Engineer: How does a binder cover a greasy patch rimmed with both positive and negative charges? That is the problem on this LuxR-family two-component transcriptional regulator from Ohtaekwangia.

Target: MIGKLKKRIVLIEEDDKLREGLSFTIERSGAYSLVNSYKFYSDAVKQVHRDCPNLVIIDIAVSDMDGVEGIRTLKSRYPADIIVFTEVDSPQVINDVLSLGICGYILKDIALPEFIHSLELIVNGGAVLSPSIAKTVLEFFHLNPYTPLSSRETDVLKLITRGKTYSEIASELNIAVETSKTHIRNIYKKLNVNSKSEAVRKALNDKLVSVGVD

Starting minibinder: SSSSSSSARASRRRAARLRFIAEAFFYAASESSAGSAETEAEMRRLHARIVELSDEARRSSSSSSSSSRRRLRREMLALLSELHPLAIAALRAQ

Modelled complex:
Amino acid sequence: MIGKLKKRIVLIEEDDKLREGLSFTIERSGAYSLVNSYKFYSDAVKQVHRDCPNLVIIDIAVSDMDGVEGIRTLKSRYPADIIVFTEVDSPQVINDVLSLGICGYILKDIALPEFIHSLELIVNGGAVLSPSIAKTVLEFFHLNPYTPLSSRETDVLKLITRGKTYSEIASELNIAVETSKTHIRNIYKKLNVNSKSEAVRKALNDKLVSVGVD
Amino acid sequence: SSSSSSSARASRRRAARLRFIAEAFFYAASESSAGSAETEAEMRRLHARIVELSDEARRSSSSSSSSSRRRLRREMLALLSELHPLAIAALRAQ
């Protein structure tokens, strides 16, 4: 243990026993100061400017608001590093969270000593992804050469995966709103899907769109 | 069938979370020198059993019955309910 200044941690975890156990673990390490822990995002958001955390450990499966929106709100309120500690591993959620800028995405199937080591790496300027998350992220950069989608349809699907509305898609691509609707209908037909969420899931699973900042 | 596969995955994730919770309490309390050797031995036994059950859950295929998965979860919860007060007592003795 080196250094006189402890990193300040805020924990957001809905499970009472996990929150309690993590709190004891973080405090007993001697390397960190657990400033506060919260069950819900809304409480943490209200206090983050007083807590002044260096690092926020957050579960995106907390029930009081959408976890991606929770992270976005926290980052708009205070510049802290974010570690996601969660059971959620869907490619869509991973993509959305990575777009917000985080320092770690760790699954709860990790052993405790490995979790502690991950915190050390992040505090020292690194970033950590659980192995299966890292694999998913690497696959985001592979384009599927057998995509059934046209280049334009791929552009439209990419914006859909980023949560854009028909009007926003039309505006960003400089096309008519009716043209954007036609593209979306054709995408659904080509992918044999019936909903936006199905289309997004297939886009990420089949690598039909590239991810990250263009 | 997709419902059954989804239920098995959720069950495995729950088992992994219960194991992590048990580890968080066990390791925190074990670094406390205030607990008795008797209490530490019991916590170690409970933790080891929870780890065994978690490994069993990880090895389970999606074909395992829902009643088997519920029994495994109930046993892990019972073990955690025994481990938790021992760990808290050891931590508070400081």
């Amino acid at each position: 243990m080196i250094g006189k200044l402890k990193k300040r941690i805020v924990l957001i975890e809905e499970d009472d026993k996990l929150r309690e156990g993590l709190s004891f673990t973080i405090e007993r390490s001697g390397a960190y100061s657990l400033v506060n822990s919260y069950k819900f995002y809304s409480d943490a958001v209200k206090q983050v400017h007083r807590d002044c955390p260096n690092l926020v450990i957050i579960d995106i499966a907390v029930s009081d608001m959408d976890g991606v929106e929770g992270i976005r709100t926290l980052k708009s309120r205070y510049p802290a590093d974010i570690i996601v500690f969660t059971e959620v591993d869907s490619p869509q959620v991973i993509n959305d969270v990575l777009s917000l800028g985080i320092c770690g995405y760790i699954l709860k199937d990790i052993a405790l000593p490995e979790f502690i080591h991950s915190l050390e790496l992040i505090v020292n300027g690194g970033a950590v992804l659980s192995p299966s998350i890292a694999k998913t992220v690497l696959e985001f950069f592979h384009l599927n050469p057998y995509t059934p989608l046209s280049s334009r349809e791929t552009d439209v699907l990419k914006l859909i995966t980023r949560g854009k509305t028909y009007s926003e898609i039309a505006s960003e691509l400089n096309i008519a709103v009716e043209t954007s609707k036609t593209h979306i209908r054709n995408i659904y037909k080509k992918l044999n899907v019936n909903s936006k969420s199905e289309a997004v899931r297939k886009a990420l699973n089949d690598k039909l769109v590239s991810v990250g900042v263009d | 069938s997709s419902s059954s596969s989804s239920s098995a995955r959720a069950s495995r994730r729950r088992a992994a979370r219960l194991r992590f919770i048990a580890e968080a309490f066990f390791y925190a309390a074990s670094e406390s020198s205030a607990g008795s050797a008797e209490t530490e031995a019991e916590m170690r036994r409970l933790h080891a059993r929870i780890v065994e059950l978690s490994d069993e859950a990880r090895r389970s295929s999606s074909s395992s019955s829902s009643s088997s998965r519920r029994r495994l979860r109930r046993e892990m919860l019972a073990l955690l309910s025994e481990l938790h007060p021992l760990a808290i007592a050891a931590l508070r003795a400081q």

Analyst: Every structure and binding effect here is computed, not measured.

Engineer: The first trial changes binder isoleucine 21 to threonine and histidine 84 to arginine. The isoleucine touches target Lys17 and Leu18; the histidine touches Lys17 and hydrogen-bonds to Glu20. Is that bad news for binding?

Analyst: No, predicted binding rises, and both edits carry forward. Thr21 keeps the same neighbours, while Arg84 forms a salt bridge with target Glu20. Charge pairing may explain the gain, though neither edit is isolated.

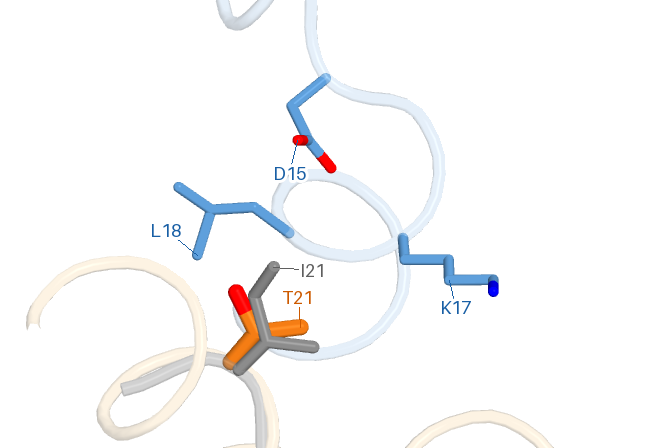
Isoleucine 21 to threonine beside target Lys17 and Leu18, with the old side chain gray, the new orange and target residues blue. The close-ups each come from a single predicted structure, whose polar contacts are dashed; only those that persist from model to model count as bonds in the text.

Engineer: Binder Tyr27 touches target Leu112 and Pro113, and binder Leu80 touches target Lys17. Would tyrosine 27 to phenylalanine with leucine 80 to lysine leave binding unaffected?

Analyst: No, predicted binding drops sharply. Phe27 meets target Thr25, Arg28, Leu112 and Ile116, but Lys80 only grazes target Lys17. Lost packing and neighbouring positive charges may be responsible.

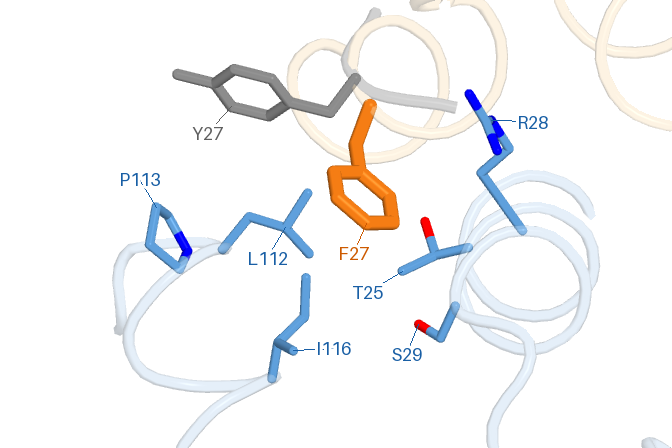
Tyrosine 27 to phenylalanine near target Thr25, Arg28, Leu112 and Ile116.

Engineer: Does tyrosine 27 to valine with glutamate 31 to lysine gain affinity? Besides that tyrosine's packing, there is Glu31's backbone hydrogen bond to target Arg28.

Analyst: No, predicted affinity is essentially unchanged. Val27 still touches target Leu112 and Lys31 keeps the backbone bond, so the ring seems dispensable. Neither edit is kept.

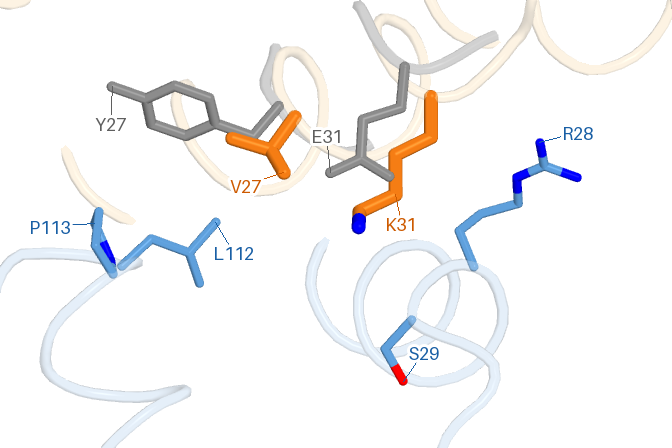
Tyrosine 27 to valine and glutamate 31 to lysine near target Arg28 and Leu112.

Engineer: Binder Arg17 forms salt bridges with target Asp15 and Glu87, and binder Ala28 touches target Phe24. Does arginine 17 to lysine with alanine 28 to serine hurt?

Analyst: No, the prediction is neutral, and the running best stands. The lysine keeps both bridges, suggesting that positive charge suffices, while the serine hydrogen-bonds to target Thr25.

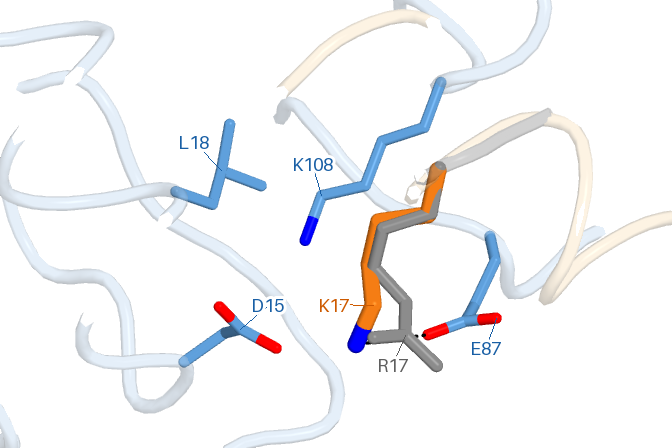
Arginine 17 to lysine among target Asp15, Glu87 and Lys108.

Engineer: Is binding unaffected by alanine 16 to glutamate with glutamate 23 to tryptophan? Ala16 touches target Asp109, and Glu23 hydrogen-bonds to target Leu112's backbone.

Analyst: Yes, essentially, in the prediction, so neither is kept. Trp23 trades that bond for packing against target Ala111, Leu112 and Pro113, while Glu16 sits near the like-charged target Asp109. Gains and costs may cancel.

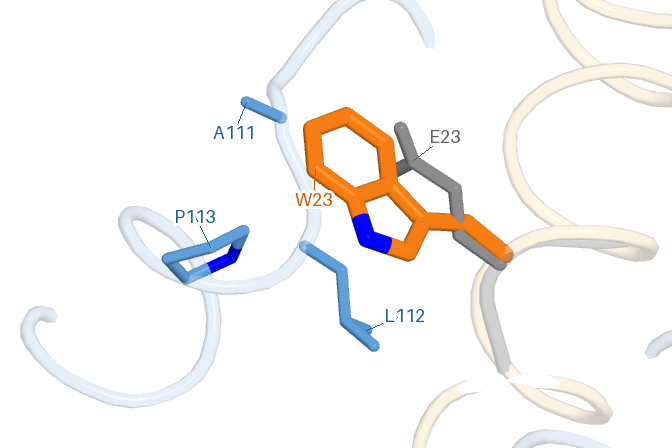
Glutamate 23 to tryptophan beside target Ala111, Leu112 and Pro113.

Engineer: Binder Phe25 covers target Lys17, Glu20, Gly21 and Phe24. Leu80 touches target Lys17, and Leu91 target Phe24 and Arg28. Do phenylalanine 25 to valine, leucine 80 to isoleucine and leucine 91 to isoleucine improve affinity?

Analyst: No, predicted affinity falls steeply. The binder cannot be placed reliably, so its new contacts are unknown. Losing the broad ring is one plausible cause.

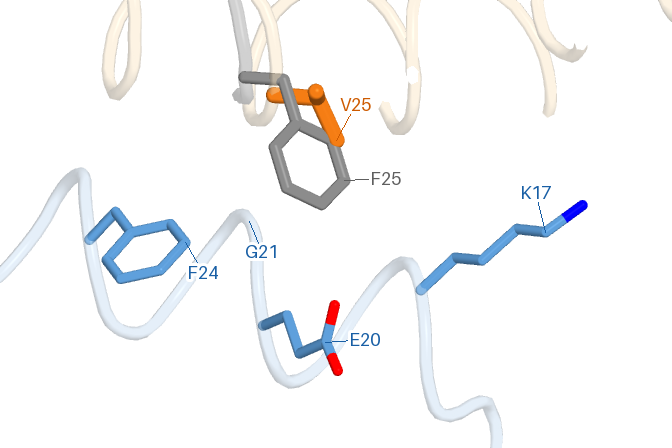
Phenylalanine 25 to valine near target Glu20, Gly21 and Phe24.

Engineer: Are arginine 9 to histidine, arginine 13 to asparagine and alanine 24 to leucine bad news? Arg9 has no stable partner, Arg13 touches target Glu87 and pairs with Asp89, and Ala24 meets target Gly21 and Thr25.

Analyst: Yes, predicted binding suffers. His9 hydrogen-bonds to target Asp89 and Asn13 to target Glu87's backbone, but the salt bridge goes. Leu24 additionally reaches target Leu22 and Leu112, possibly crowding a close fit.

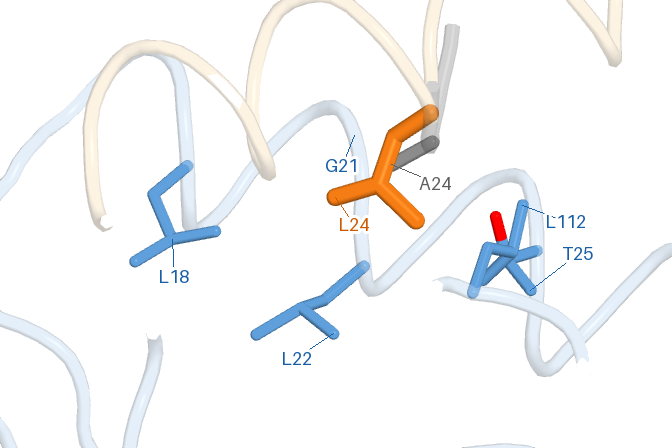
Alanine 24 to leucine among target Gly21, Leu22, Thr25 and Leu112.

Engineer: Would serine 6 to alanine, alanine 28 to leucine and alanine 90 to valine leave binding as it is? Only Ala28 consistently touches the target, at Phe24.

Analyst: No, modelled binding is far weaker. Leu28 adds target Thr25 and Arg28, but binder Ala24 loses its backbone bond to that threonine. The bulkier residue may displace the helix.

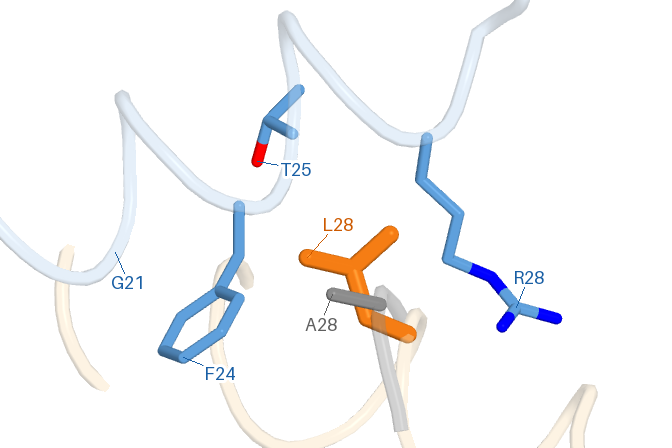
Alanine 28 to leucine beside target Phe24, Thr25 and Arg28.

Engineer: Is there an affinity gain from arginine 13 to alanine, phenylalanine 25 to tyrosine and alanine 28 to valine? The arginine pairs with target Asp89; the other two share target Phe24.

Analyst: Yes, predicted affinity improves, and all three join the running best. Tyr25 hydrogen-bonds to target Glu20, and Val28 touches target Phe24 and Arg28. Ala13 gives up the salt bridge, while binder Arg19 gains bonds to the target backbone at Lys108 and Asp109. The hydroxyl and modest extra bulk may both help, but credit cannot be divided.

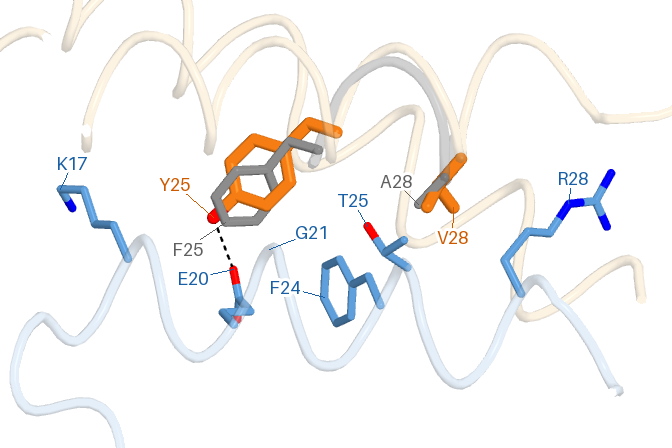
Phenylalanine 25 to tyrosine and alanine 28 to valine near target Glu20, Phe24 and Arg28.

Engineer: Binder Ala16 now only brushes target Lys108, and binder Ser68 has no lasting contact. Is binding indifferent to alanine 16 to glycine with serine 68 to glutamate?

Analyst: No, predicted binding drops. Gly16 skims target Lys108 and Asp109, and Glu68 finds no partner. Contacts don't explain the loss, though glycine may destabilize the helix.

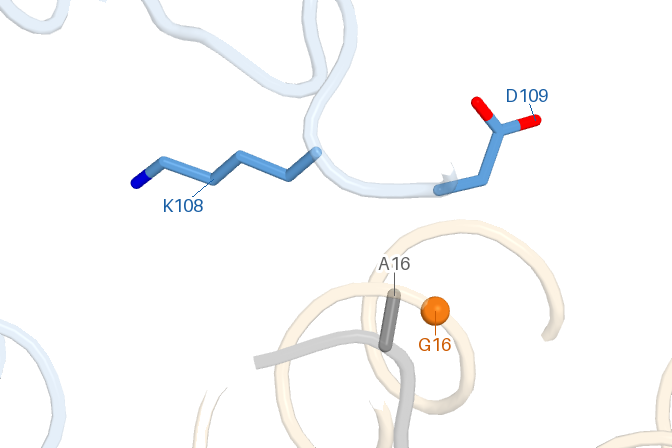
Alanine 16 to glycine near target Lys108 and Asp109.

Engineer: Do arginine 19 to isoleucine, leucine 77 to aspartate and isoleucine 88 to tyrosine raise affinity? Arg19 bonds to the target backbone from Lys108 to Ile110, Leu77 touches target Lys17, and Ile88 target Phe24.

Analyst: No, they reduce predicted affinity. Tyr88 retains its contact, but Ile19 and Asp77 disengage. Isoleucine's side chain cannot donate hydrogen bonds, which probably contributes.

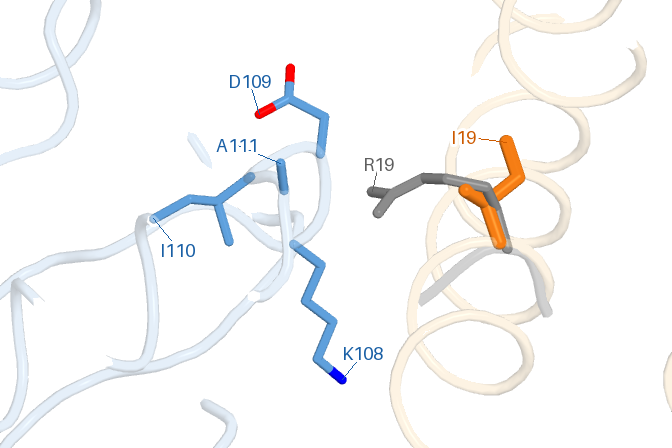
Arginine 19 to isoleucine near target Lys108, Asp109 and Ile110.

Engineer: Do glutamate 23 to glutamine, alanine 24 to leucine and arginine 44 to glutamate spell trouble? Glu23 bonds to target Leu112's backbone, Ala24 touches target Gly21 and Leu112, and Arg44 has no regular partner.

Analyst: Yes, computed binding weakens. Gln23 keeps the bond and Leu24 adds target Leu22 and Thr25, but binder Arg19 loses its backbone bonds, perhaps because the helix shifts.

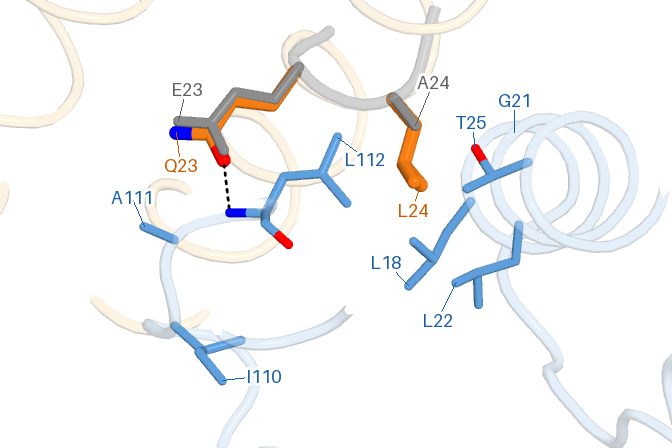
Alanine 24 to leucine and glutamate 23 to glutamine near target Gly21 and Leu112.

Engineer: From those same contacts, would just glutamate 23 to glutamine and alanine 24 to leucine leave binding intact?

Analyst: No, predicted binding drops even with binder Arg44 retained. Arg19 again loses bonds to target Lys108 and Asp109. Leu24 recurs in weaker designs, which suggests crowding, although it never appears alone.

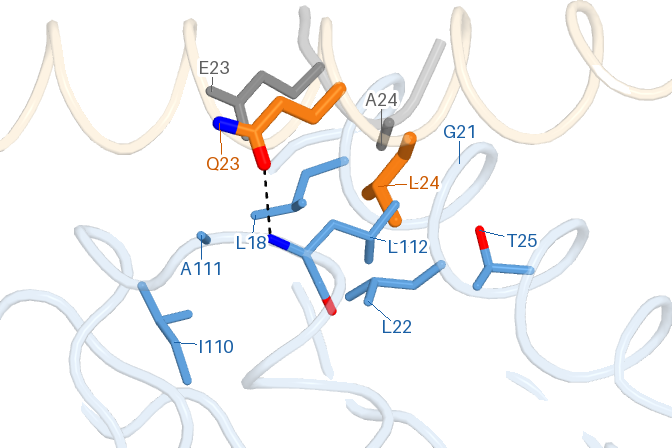
Alanine 24 to leucine and glutamate 23 to glutamine near target Gly21 and Leu112, with the old binder laid onto the new pose.

Engineer: Does affinity benefit from tyrosine 25 to glutamate, glutamate 31 to tyrosine and isoleucine 88 to phenylalanine? Tyr25 bonds to target Glu20, Glu31 pairs with target Arg28, and Ile88 touches target Phe24.

Analyst: No, predicted affinity plunges, and no trustworthy placement emerges. Plausibly, Glu25 sacrifices ring packing and repels target Glu20, while Tyr31 forfeits a salt bridge.

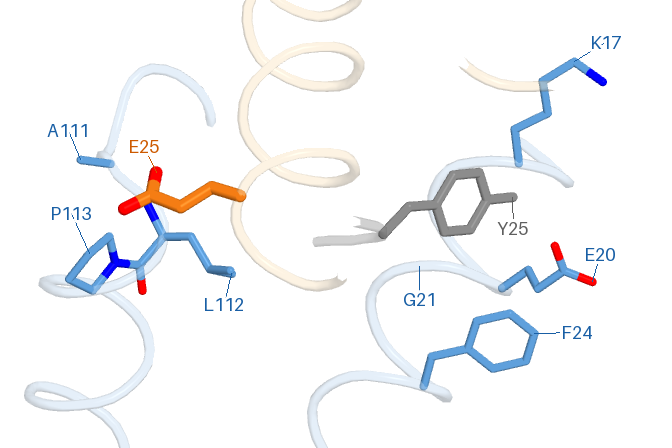
Tyrosine 25 to glutamate near target Glu20 and Phe24, with the variant laid onto the earlier design's pose.

Engineer: Is glycine 35 to isoleucine with alanine 37 to proline bad news? Neither original residue reliably touches the target.

Analyst: No, predicted binding is about the same, probably because both replacements also stay off the interface. Binder Glu31 loses its salt bridge to target Arg28 without evident cost. Neither edit is kept.

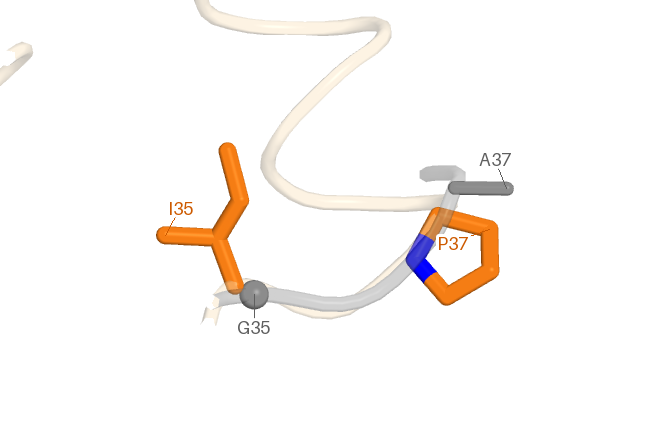
Glycine 35 to isoleucine and alanine 37 to proline, with the old binder laid onto the new pose and no target residue close enough to draw.

Engineer: Which design is best overall?

Analyst: The one carrying Ala13, Thr21, Tyr25, Val28 and Arg84. It has a confidently modelled interface and is predicted to bind far better than the start.

Final design: SSSSSSSARASRARAARLRFTAEAYFYVASESSAGSAETEAEMRRLHARIVELSDEARRSSSSSSSSSRRRLRREMLALLSELRPLAIAALRAQ

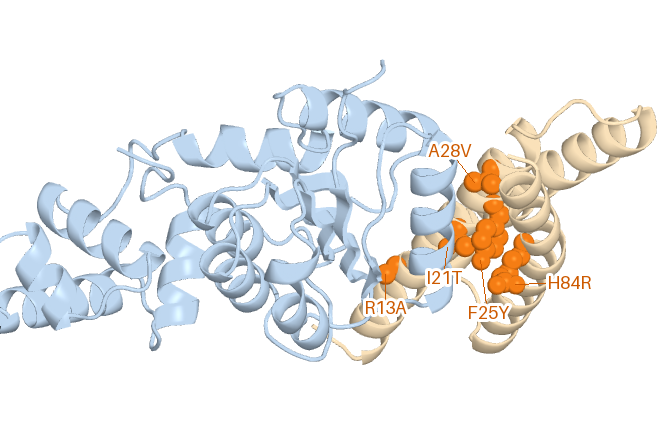
The final complex, with the target pale blue, the binder pale orange and side chains changed from the start as orange spheres.

Engineer: What does this target want from a binder?

Analyst: The predictions favor a helix that sets Phe20, never varied here, against the hydrophobic patch around target Leu18, Leu22, Phe85 and Phe115. Nearby, they favor a small residue at binder position 24, an aromatic at 25 whose hydroxyl can reach target Glu20, and modest bulk at 28. Binder Ile88 and Leu91 help cover target Phe24.

Around the rim, they favor positive side chains: binder position 17 for target Asp15 and Glu87, Arg84 for target Glu20, and Arg19 for the target loop's backbone. Judging from combined edits, the things to avoid in the binder are leucine at 24 or 28, glycine at 16, charge at 77 or 80, and losing the ring at 25.